How does a small helical protein grip a surface made largely of loops, where greasy side chains sit among charged and polar ones? That is the problem this site on bacterial protein-L-isoaspartate O-methyltransferase poses for a 64-residue minibinder.

Target sequence: MDRFAENRENMVLRQLEGRGIRDGRILAAMRKVPRHRFVSQRLQDHAYRDMPLAIGHYQTISQPYVVALMCELLQLSETDTALEIGTGSGYAAAVLSQLCEKVITIERIPELTNKARSTLVEAEVPNVEVHCCDGSLGFPDQAPYDAILVSAGAPTTPDSLMQQLKPGGRLVIPVGTTQSRQDLLRIRRTSETSFETENLGGVAFVPLIGEMGWAN

Starting binder: MSLQEILDELIKIMEILRAKVVVLMNSKDKDEETLKALQKAYDKVEKAIFKYYELIEEEEEENN

All structures and outcomes here are computed predictions, not laboratory measurements. Each round makes substitutions in the parent, the best binder so far.

Problem: What do V22->D in helix 1 and E46->V in helix 2 do together?

Solution: They are expected to hurt, and are dropped. Binder V22 rests on target P207 and I209, while binder E46 only grazes target A54. Burying a charge at 22 may be costly, but the variant has no reliable pose to inspect.

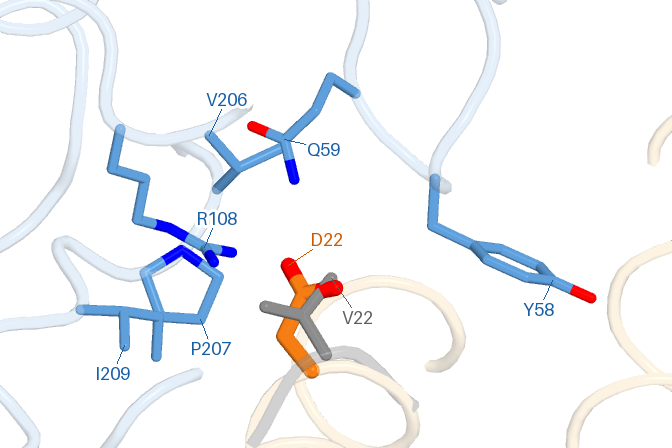
V22->D overlaid on the parent's pose near target P207 and I209, with the old side chain gray, the new orange and target residues blue. These views use one predicted model apiece and draw its polar contacts as dashes; the text counts only contacts that most of the models share.

Problem: How does Y53->L in helix 2 fare?

Solution: It scores far above the parent and replaces it. The tyrosine lies against target R49 and M51; leucine meets target H46 and M51. Binder E57 trades its salt bridge with target R49 for a hydrogen bond to H46. The smaller side chain may let the helix settle better.

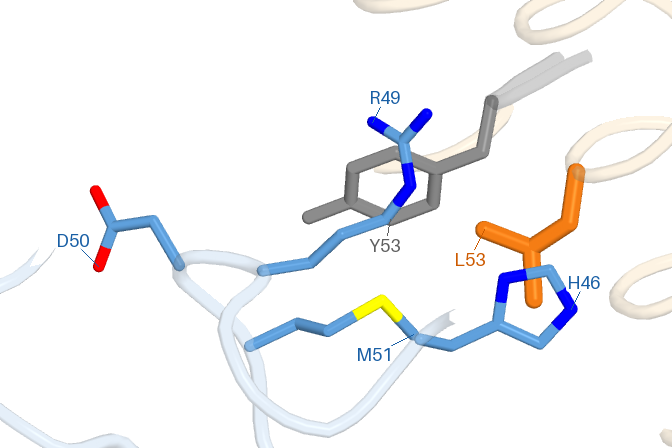
Y53->L beside target H46, R49 and M51.

Problem: What about N26->D in helix 1 with Y42->E in helix 2?

Solution: The pair comes out far behind in the prediction. Binder 26 turns a hydrogen bond with target R108 into a salt bridge but leaves target I209. Binder 42 loses target Y58, and the pose shifts. Lost packing seems to outweigh the new charge pair.

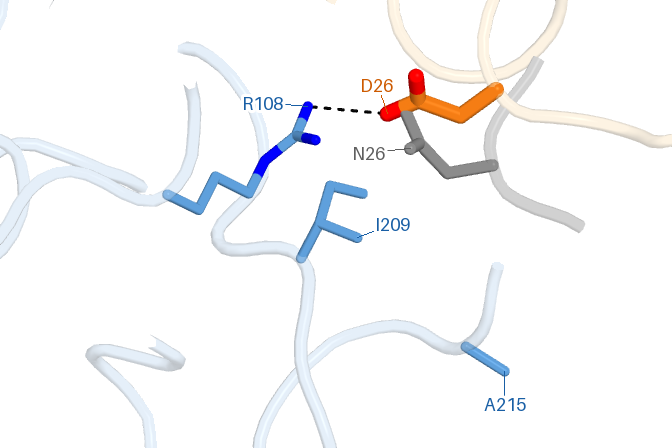
N26->D with target R108 and I209.

Problem: What follows from V21->M in helix 1?

Solution: It scores below the parent. Both side chains touch target Y58, but the binder shifts, losing contacts with target S180, W214 and R108. Methionine may be too long here.

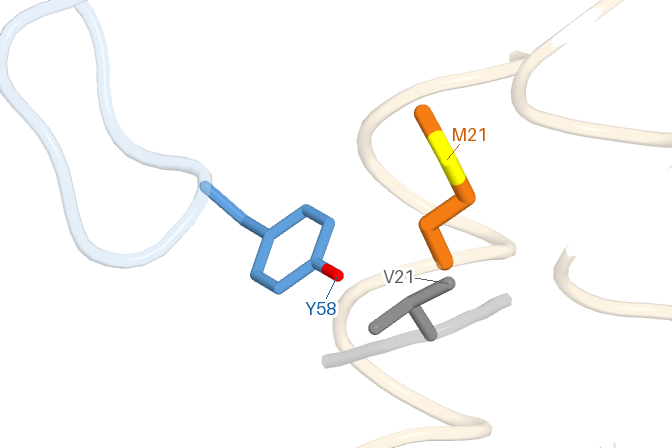
V21->M next to target Y58.

Problem: How do R18->M in helix 1 and E57->Q in helix 2 perform?

Solution: They are predicted to be helpful, and both carry forward. Binder 18 keeps target Y58 and T60 and exchanges V206 for A54. Binder 57 now leans on target H46 without the hydrogen bond. Methionine plausibly suits its largely nonpolar surroundings better than arginine, though either substitution could be responsible.

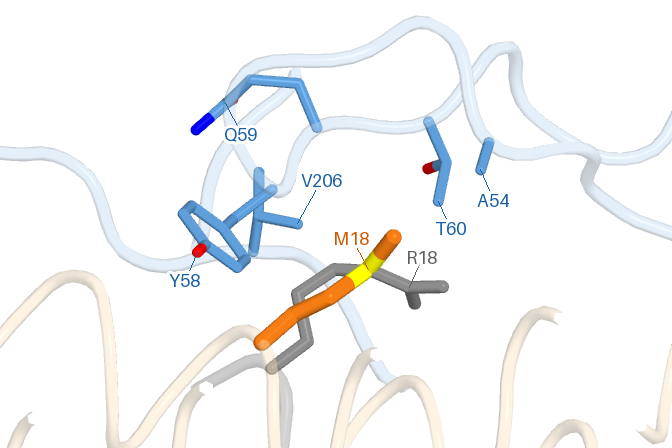
R18->M among target A54, Y58, T60 and V206.

Problem: What happens with M14->L in helix 1 and K28->I in the loop?

Solution: The variant scores far below the parent. Binder 14 is marginal to the interface either way, whereas isoleucine loses the lysine's contact with target N216. The pose moves, taking binder A19 and V23 off target P207, which may explain the drop.

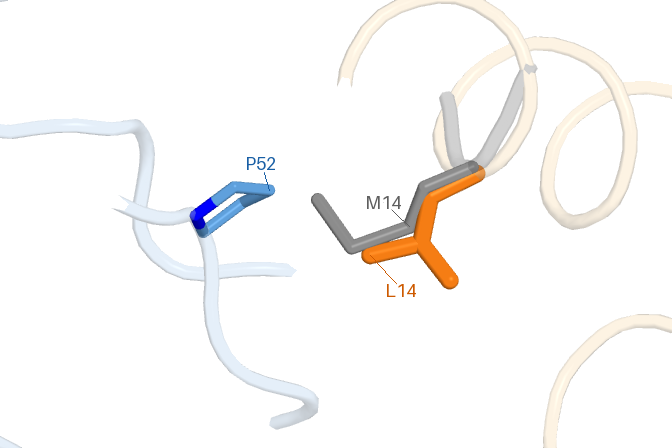
M14->L near target P52, with the old binder laid onto the new pose.

Problem: Where do N26->K in helix 1 and Q39->E in helix 2 lead?

Solution: They are expected to hurt badly. In the parent, N26 touches target I209 and Q39 hydrogen-bonds to target Y58. The variant cannot be placed with confidence, so repulsion between the lysine and target R108 is only a guess.

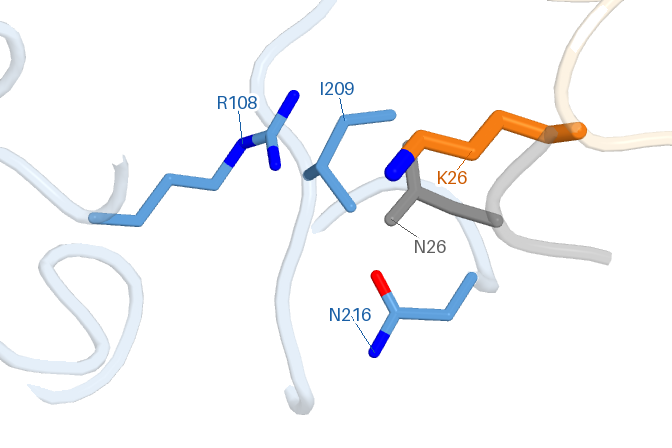
N26->K with target R108, I209 and N216.

Problem: What does D8->N in helix 1 do?

Solution: It is predicted to be very harmful. The aspartate has no stable partner on the target, and asparagine merely brushes target R19. The contacts do not explain this result.

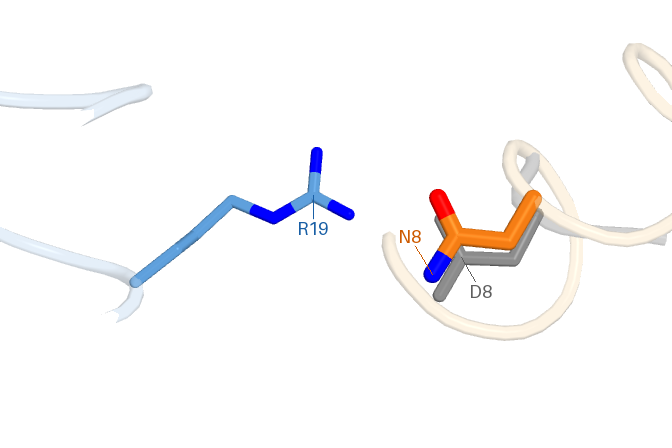
D8->N near target R19, with the old binder laid onto the new pose.

Problem: How does V22->L in helix 1 compare?

Solution: It scores level with the parent and is not kept. Leucine holds target Y58 and P207 but loses I209, while binder M18 gains target V206, perhaps an even trade.

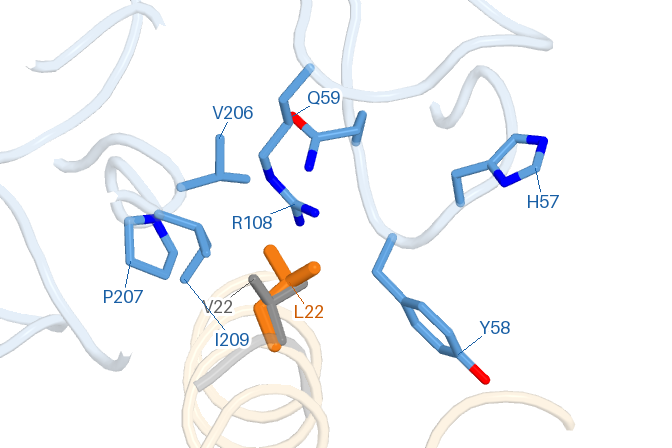
V22->L among target Y58, P207 and I209.

Problem: What about E15->L together with V22->L, both in helix 1?

Solution: This pair comes out ahead in the prediction and becomes the parent. Binder L22 retains the valine's partners, target Y58, P207 and I209. Binder M18 gains target V206, and binder E54 hydrogen-bonds to target H46. Since V22->L alone is neutral, E15->L appears to matter, by itself or in combination. Position 15 only skims the target, near A204, so shedding charge may count for more than packing.

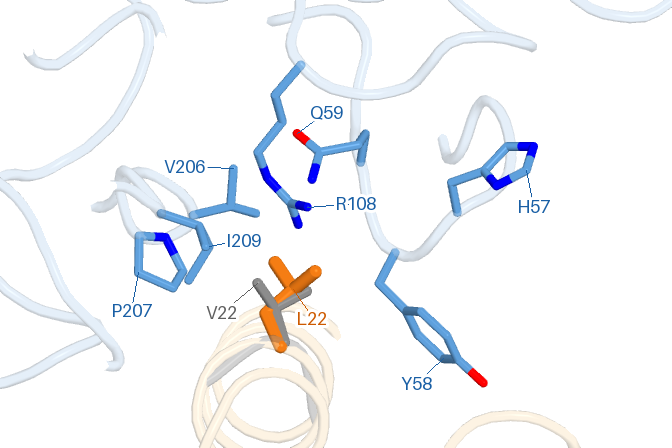
V22->L in the paired variant, with target Y58, V206, P207 and I209.

Problem: What is the effect of A19->G in helix 1?

Solution: It is predicted to be harmless but no better, so the parent stays. Losing the methyl group loosens contact with target Q179 and P207, apparently at little cost.

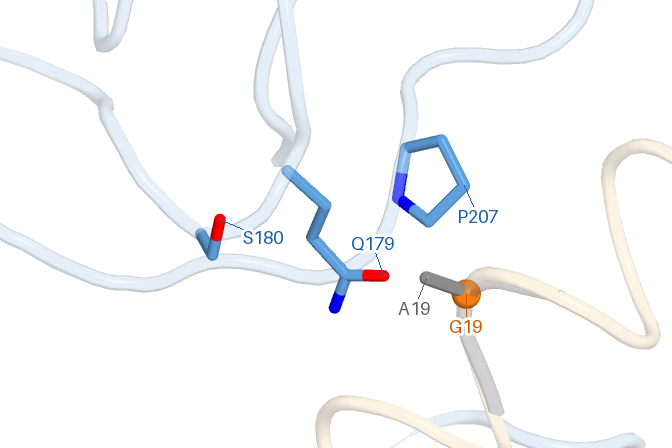
A19->G beside target Q179, S180 and P207.

Problem: How do N26->E in helix 1 and I49->M in helix 2 fare?

Solution: They score far below the parent. The glutamate keeps target I209 and adds a salt bridge to target R108, while binder 49 loses a faint touch on target M51. Binder L22 slips off I209, and binder E54 loses its hydrogen bond. Those losses may be the cause.

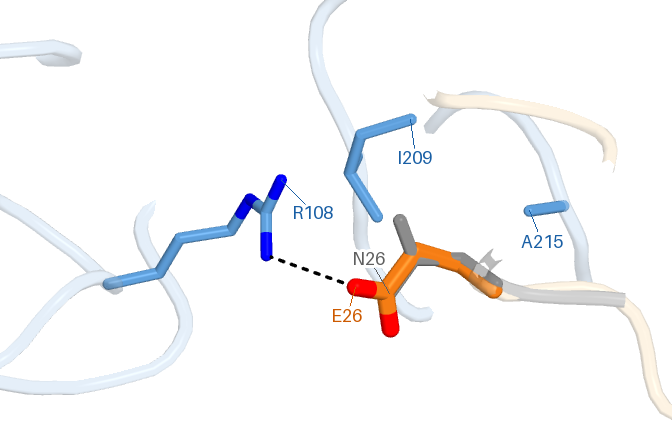
N26->E with target R108 and I209.

Problem: What comes of L7->Q in helix 1 with E60->A in helix 2?

Solution: The variant falls far behind in the prediction. Binder 7 abandons target M51 to hydrogen-bond with target D50, and alanine removes the salt bridge to target R49. The pose shifts, and the new polar bonds seem a poor exchange.

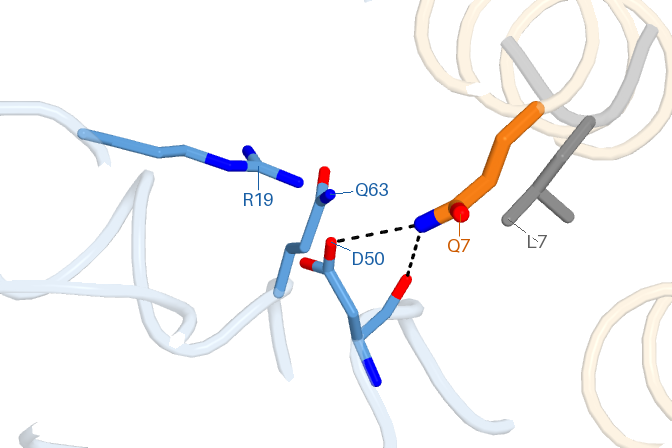
L7->Q near target R19, D50 and Q63, with the old binder laid onto the new pose.

Problem: How does I16->L in helix 1 perform?

Solution: It scores about the same and is left out. Either isomer hardly reaches target S180, so branching probably matters little here.

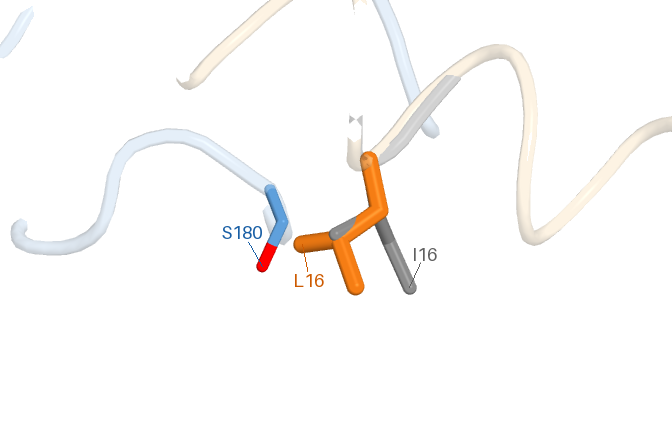
I16->L beside target S180.

Problem: What happens with M18->E in helix 1?

Solution: It is expected to hurt greatly. Glutamate still meets target Y58, T60 and V206, and swaps A54 for Q59. With so much contact preserved, the likely cost is stripping water from a carboxylate that has no positive partner.

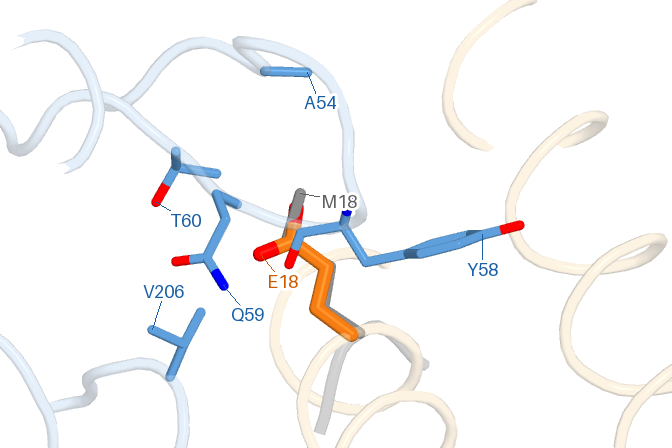
M18->E among target A54, Y58, Q59, T60 and V206.

The best design carries E15->L, R18->M, V22->L, Y53->L and E57->Q. It scores far above the start, with a confidently predicted interface.

Final binder: MSLQEILDELIKIMLILMAKVLVLMNSKDKDEETLKALQKAYDKVEKAIFKYLELIQEEEEENN

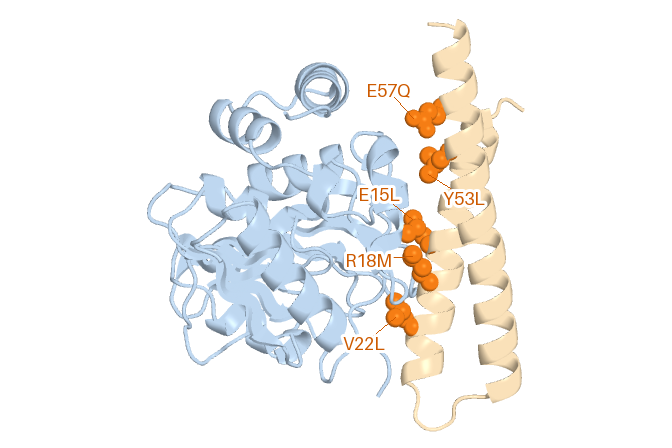
The final complex, with the target pale blue, the binder pale orange and the substituted side chains as orange spheres.

The predictions favor a mostly nonpolar face on helix 1. Binder L7 and I11 cover target M51, methionine at 18 lies across target A54, T60 and V206, and valine or leucine at 22 joins binder V23 on target P207. Target Y58 is the hub, surrounded by binder M18, V21, L22, M25 and Y42, with a hydrogen bond from Q39. Leucine is preferred to tyrosine at binder 53 and, alongside L22, to glutamate at 15.

They also favor keeping binder D8 and, on the weaker evidence of paired substitutions, the polar contacts of N26, K28, Q39 and E60. They argue against glutamate at 18, methionine at 21 and probably aspartate at 22, and against giving up packing to gain a salt bridge with target R108.